How does a small helical protein hold on to a surface where aromatic side chains lie among charged ones? It has to cover the hydrophobic patches without stranding the charges away from water. That was the problem posed by this site on a YkgJ family cysteine cluster protein from a Planctomycetota bacterium.

Here was the target: MADGKDKAEAAELLRQKRAGNWFADGVKFRCLAPECSDCCSGKRGEGYVWVNADEMEAIAGYLGLKFDKFTRTYIRQIEWSFSLIEKPNHDCIFLKDGGCSIYEVRPTQCRTYPFWPDIMRAPETWKREGEQCPGIGADAHVDGAEVERQLETDIEGRRRNSVE

And here was the starting minibinder, 84 residues long: QLTPEEEFARIFQEKKREFVEDHGSNYTKEDFKGFMQSMLDAFAEFVKELKLSDEEAEELRQELLVQLALFLLQMRRAKAARRQ

Predicted starting complex, target first:
Amino acid sequence: MADGKDKAEAAELLRQKRAGNWFADGVKFRCLAPECSDCCSGKRGEGYVWVNADEMEAIAGYLGLKFDKFTRTYIRQIEWSFSLIEKPNHDCIFLKDGGCSIYEVRPTQCRTYPFWPDIMRAPETWKREGEQCPGIGADAHVDGAEVERQLETDIEGRRRNSVE
Amino acid sequence: QLTPEEEFARIFQEKKREFVEDHGSNYTKEDFKGFMQSMLDAFAEFVKELKLSDEEAEELRQELLVQLALFLLQMRRAKAARRQ
């Protein structure tokens, strides 16, 4: 029962998939990076970027750090999970000069945004997220199959963020 | 004479060895959460028993974080290798 929240979210998405998705015909979205980095910024207050051990190793390697040095410098433990730390203003620690300094090795959570279960739950939650992310509603089309692939990737990443 | 850090590291290594002996790469999520809980409990008792200052306890807690992350990585790799 320790990961029941993630399990419940996954089960709800499977039910939506079977019942036909509101996003079946796709959505409009384009990431406006590097001109936009709102998802990395602390303007929403304290946040969490959940990482699993494989992602921690990949980021450490990208930065040229030994794993223990990386972990001591950039990681905090929240209950049974690991998150990147934040700057005092709640910006992601890797937000630098308007962009993500580890873009090539971004955690799964960051790769799949905005295609997360809670954002994609209903058209209303998608529109609400668009108030925070200017890429939502932008001039590119993401078809429903790609949204599904991104959701599945995010669900698997969330599962991996709990200890196995 | 061992420092507190060295003494707790020995406790961690023994519990890690016991976990690997008991479960190998067949551990479940619940098994590893139990290990983490036992280490957090051991840490709390260790801090209390040695009357470590807040600063000493925080330094040791950071070391425990590193060791837990390293062990989890090792165990995930062992599980993945067995499945392939």

The binder's second helix lay against the target's Trp80 and Val163. Its third helix covered the target's Phe67 and Phe82, with salt bridges to Asp54, Glu57 and Arg72. All structures were modelled, and every effect on binding was judged by calculation rather than measured. Each mutant was compared with the parent sequence, meaning the best design up to that point.

## Mutant 1: L50K

We began in the binder's second helix, where Leu50 had no lasting contact with the target. With L50K, predicted binding was unchanged. The lysine made no steady contact either, which probably explains the indifference, and leucine stayed.

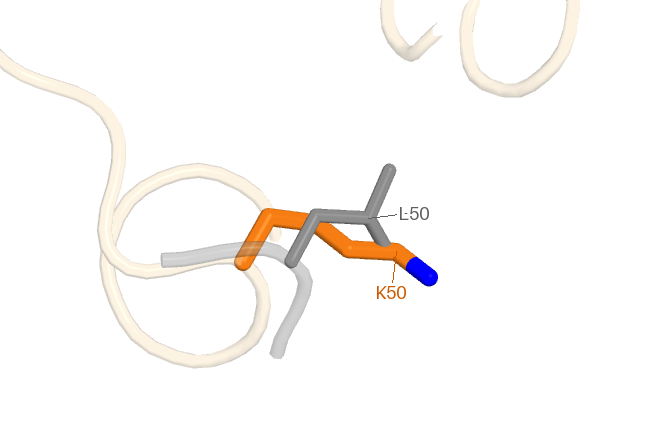
L50K, with the old side chain gray and the new one orange; target residues, blue in close-ups, are too distant to appear here. Here and below, any dashes link polar atoms that lie close in one sampled model; the text follows the consensus of the predictions, so the two can differ.

## Mutant 2: L73W

L73W enlarged a third-helix leucine that rested against the target's Ala53, Glu57 and Phe67. Predicted binding was weaker. The mutant could not be placed reliably, perhaps because the indole needed more room than the site offered.

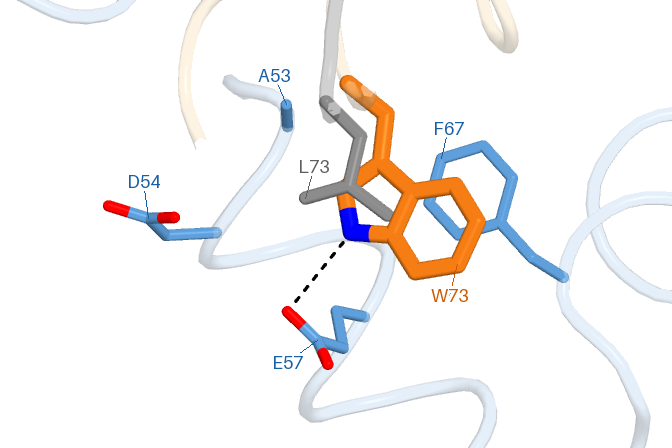
L73W beside target Ala53, Asp54, Glu57 and Phe67.

## Mutant 3: A69Y

One helical turn away, A69Y replaced an alanine touching the target's Phe67 and Phe82. The calculation disfavored it. No dependable binding geometry emerged, suggesting that a space suited to a methyl group could not take a phenol ring.

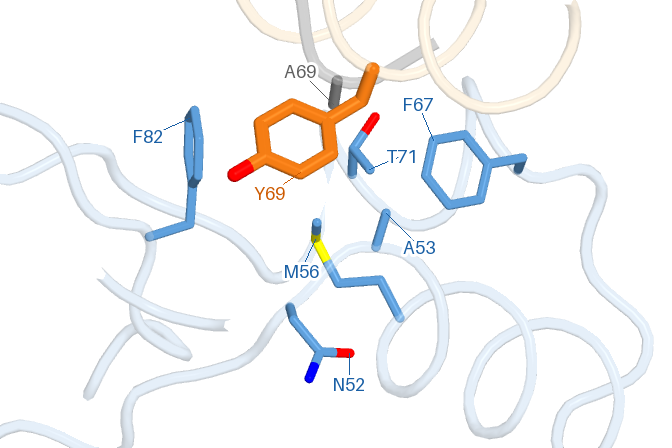
A69Y among target residues including Met56, Phe67, Thr71 and Phe82.

## Mutant 4: Q62K

The binder's Gln62 only grazed the target's Arg72. Q62K outperformed the starting design in silico and became the parent sequence. Lysine also just brushed Arg72, while the binder's Glu59 gained a salt bridge to that arginine. Any benefit was probably indirect, since lysine and arginine carry the same charge.

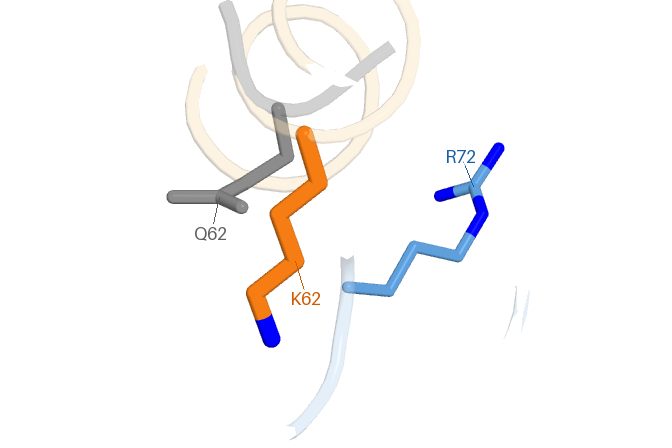
Q62K near target Arg72.

## Mutant 5: L73F

L73F put a smaller aromatic than tryptophan where the binder's Leu73 met target Ala53, Glu57 and Phe67. Predicted binding was reduced, and the placement was uncertain. With both rings disfavored, this space seemed better shaped for leucine.

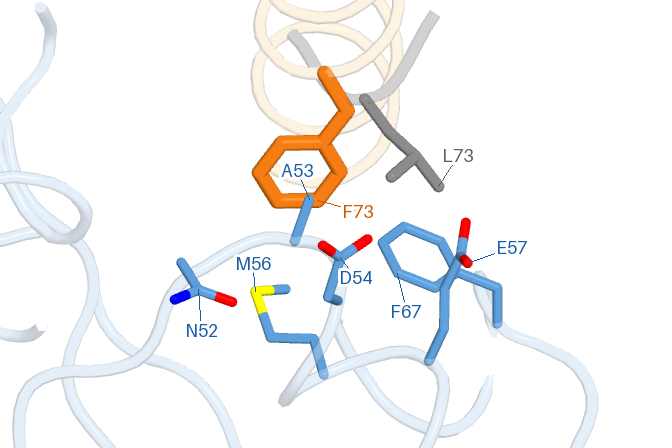
L73F with target residues including Ala53, Met56, Glu57 and Phe67.

## Mutant 6: K62A

K62A trimmed away the lysine that skimmed the target's Arg72. The calculation showed no preference, so Lys62 remained. Alanine kept a marginal contact, and the binder's Arg61 and Arg76 gained hydrogen bonds to target Gln77 and the Arg160 backbone, respectively. The earlier gain apparently did not require a positive charge here.

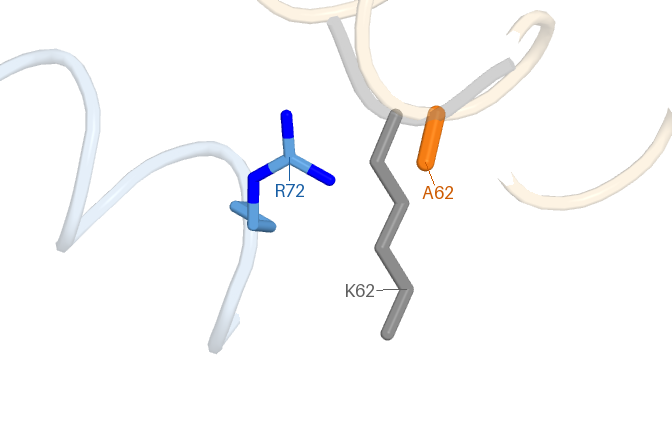
K62A near target Arg72.

## Mutant 7: K33M

The binder's Lys33 lay against target Trp80 and formed a salt bridge with Glu164. K33M left predicted binding unchanged and was not kept. Methionine preserved the tryptophan contact, while binder Arg76 now touched Glu164. The lysine's salt bridge therefore looked dispensable.

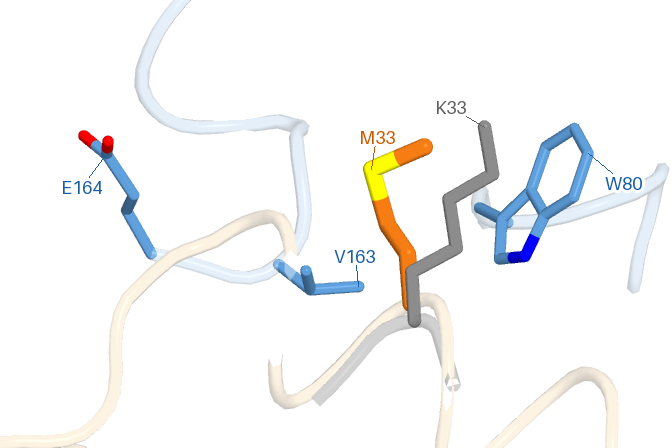
K33M beside target Trp80, Val163 and Glu164.

## Mutant 8: V66D

V66D introduced an acid where the binder's valine met target Asp68, Thr71 and Arg72. Predicted binding was far weaker, with no reliable bound arrangement. A carboxylate here would probably lose water and face repulsion from Asp68, despite the nearby arginine.

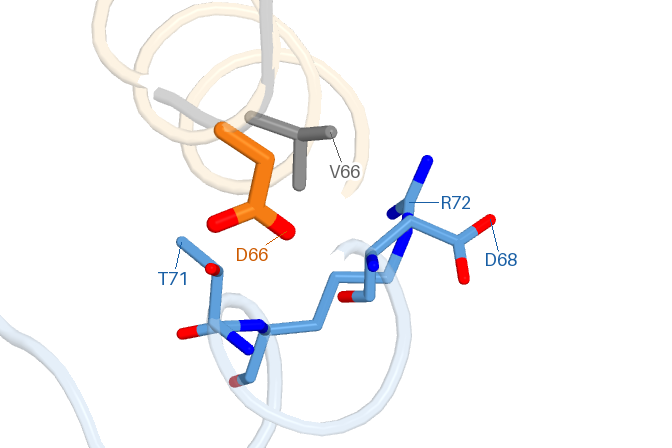
V66D laid onto the parent's pose, with target Asp68, Thr71 and Arg72.

## Mutant 9: Q37R

Q37R exchanged a glutamine that leaned on the target's Trp80. The result was neutral in silico, and glutamine stayed. Arginine touched the same ring, so either long side chain seemed adequate.

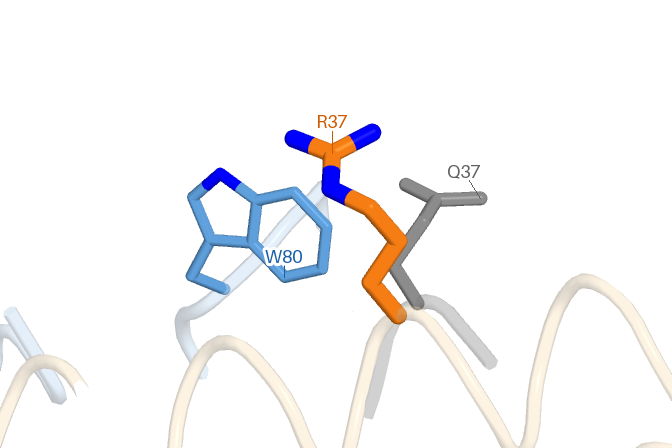
Q37R beside target Trp80.

## Mutant 10: K33I and E59N

Two substitutions came together: K33I, at the lysine contacting target Trp80 and Glu164, and E59N, at the glutamate paired with target Arg72. Predicted binding was unchanged, and neither was carried forward. Isoleucine touched Trp80 and Val163, whereas asparagine had no steady partner. Binder Arg76 reached Glu164, and binder Leu65 lost contact with Thr71 and Ile75. Neither salt bridge appeared essential, although opposing effects could have cancelled.

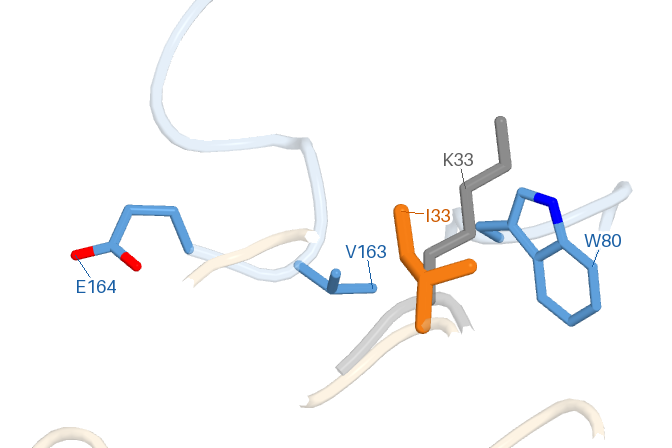
K33I beside target Trp80, Val163 and Glu164.

## Mutant 11: E30N

E30N altered a glutamate in glancing contact with the target's Val163. It performed like the parent sequence in silico and was set aside. Asparagine held no steady contact, consistent with a peripheral position, and a new hydrogen bond from binder Arg76 to the target's Arg160 backbone brought no evident advantage.

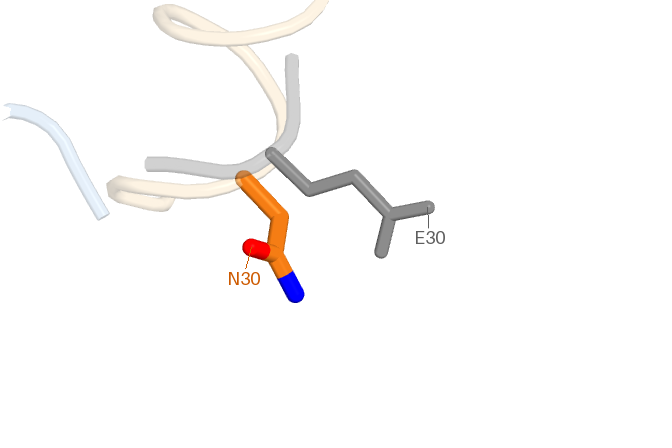
E30N, with no target residue near enough to draw.

## Mutant 12: L40D and R77H

L40D changed a leucine just within reach of target Gln77, and R77H changed an arginine salt-bridged to target Glu57. The pair was favored by the calculation, and both entered the parent sequence. Asp40 remained marginal, His77 hydrogen-bonded to Glu57, and binder Arg61 gained a hydrogen bond to target Gln77. Better polar pairing may have helped, but neither substitution was tested alone.

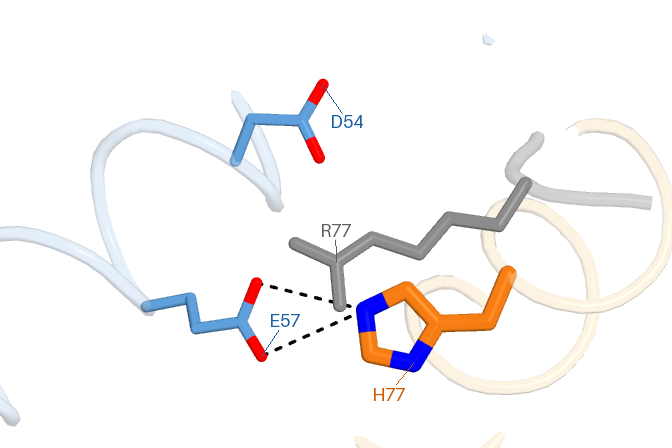
R77H beside target Asp54 and Glu57.

## Mutant 13: L68N

The binder's Leu68 scarcely reached the target's Gln77. With L68N, predicted binding was stronger, and the substitution was kept. Asparagine hydrogen-bonded to Gln77, plausibly a better match for an amide than leucine offered. The gain came even though binder Arg61 gave up its bond to Gln77, and binder Leu65 and Val66 lost contact with target Phe82 and Thr71, respectively. Binder Lys29 also came near the like-charged target Arg159.

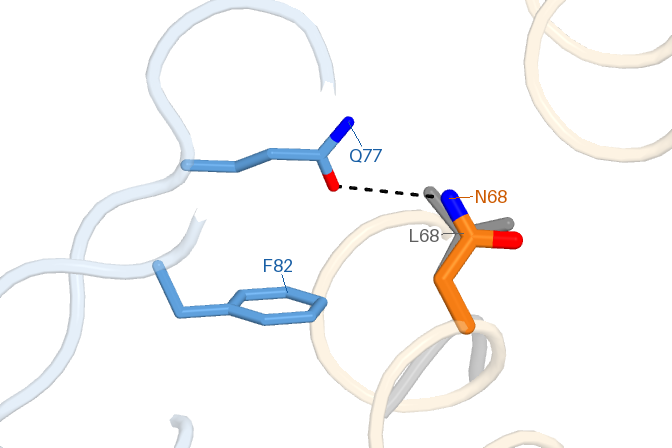
L68N beside target Gln77 and Phe82.

## Mutant 14: L65S

L65S shortened a leucine spanning the target's Thr71, Ile75, Arg76 and Gln77. This mutant underperformed in silico. Serine made a hydrogen bond to Gln77, but that apparently could not replace leucine's broad packing.

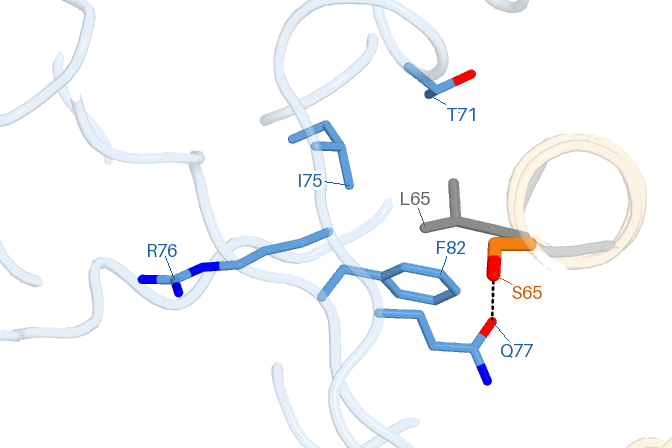
L65S with target Thr71, Ile75, Arg76, Gln77 and Phe82.

## Mutant 15: V66T

V66T swapped a methyl for a hydroxyl on the valine touching target Asp68 and Arg72. Predicted binding was greatly reduced. Threonine kept both neighbors, though binder Lys62 lost its contact with Arg72, so the contacts hardly explained so large a drop. Together with V66D, the result suggested that this position needed a nonpolar side chain.

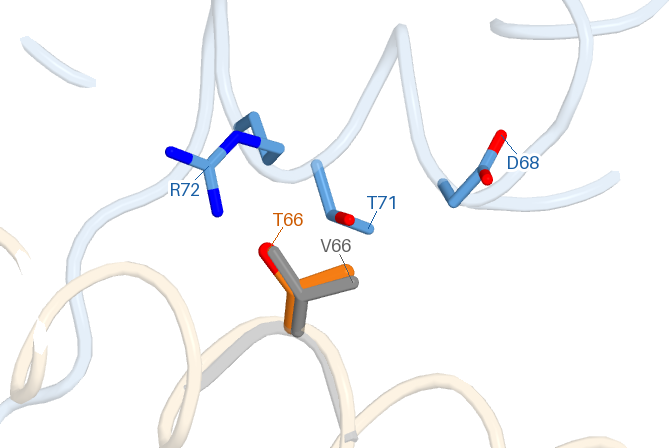
V66T beside target Asp68, Thr71 and Arg72.

## Mutant 16: L70A

L70A cut back a leucine resting on the target's Phe67. Predicted binding improved, giving a new parent sequence. Alanine only brushed Phe67 and Asp68, while binder Lys29 lost both a backbone hydrogen bond and a like-charge encounter with target Arg159. The smaller residue may have let the helix settle more comfortably, though the contacts did not establish that.

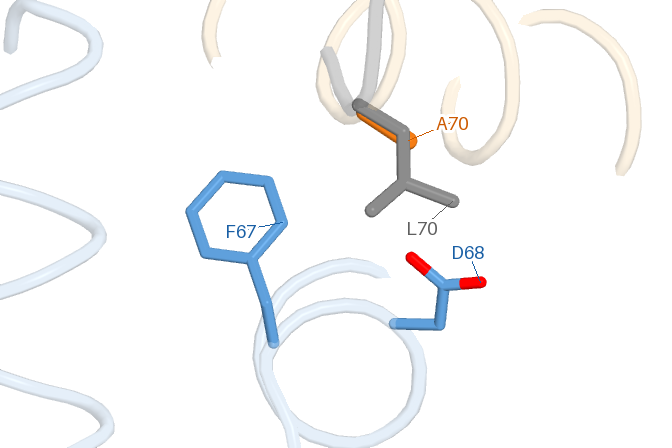
L70A beside target Phe67 and Asp68.

## Mutant 17: N26G

N26G removed the side chain of a binder loop asparagine that had no persistent target contact. The calculation strongly disfavored it. Glycine made no steady contact either, yet the binder shifted on the target. Local contacts offered no explanation, but a more flexible loop might have disturbed the placement of the helices.

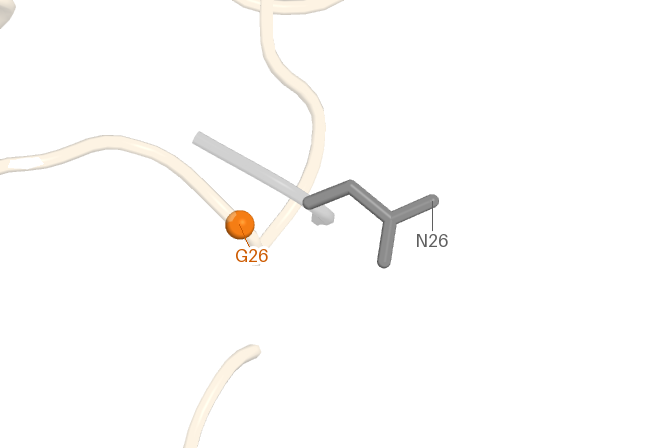
N26G, with no target residue close enough to show.

## What the predictions favored

The best design overall was mutant 16, carrying L40D, Q62K, L68N, L70A and R77H. Its interface was modelled with confidence, and its predicted binding was far stronger than that of the starting design.

Its sequence was: QLTPEEEFARIFQEKKREFVEDHGSNYTKEDFKGFMQSMDDAFAEFVKELKLSDEEAEELRKELLVQNAAFLLQMRHAKAARRQ

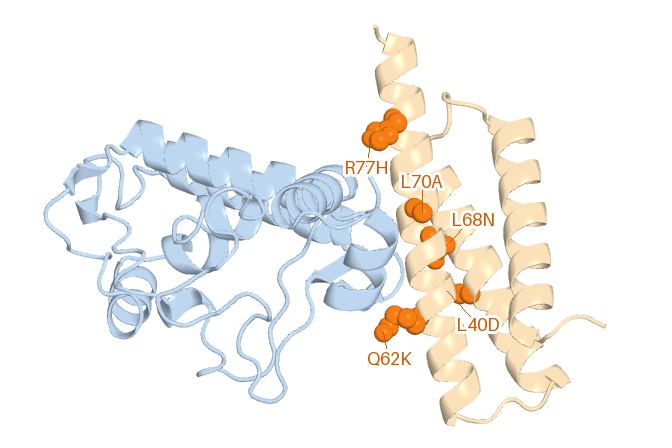
The final complex, with the target pale blue, the binder pale orange and the substituted side chains as orange spheres.

So what did this target want? The predictions favored a closely fitted aliphatic face on the binder's third helix: Leu65 for broad packing, nonpolar Val66 beside target Asp68 and Arg72, small Ala69 against target Phe67 and Phe82, a small neighbor at position 70, and leucine at 73. Binder Leu72 also covered Phe82, but was never varied.

Around that face, the favored design placed polar partners, with binder Asn68 meeting target Gln77, Glu63 meeting Arg72, Arg76 meeting Asp54, and His77 meeting Glu57. Of these, only Asn68 was shown to help predicted binding on its own. On the second helix, binder Phe32, Lys33 and Met36 covered the target's Trp80 and Val163 patch, and positions 33 and 37 tolerated the alternatives tried.

The calculations argued against aromatic rings at binder positions 69 and 73, polar groups at 66, a short polar residue at 65, and glycine at loop position 26.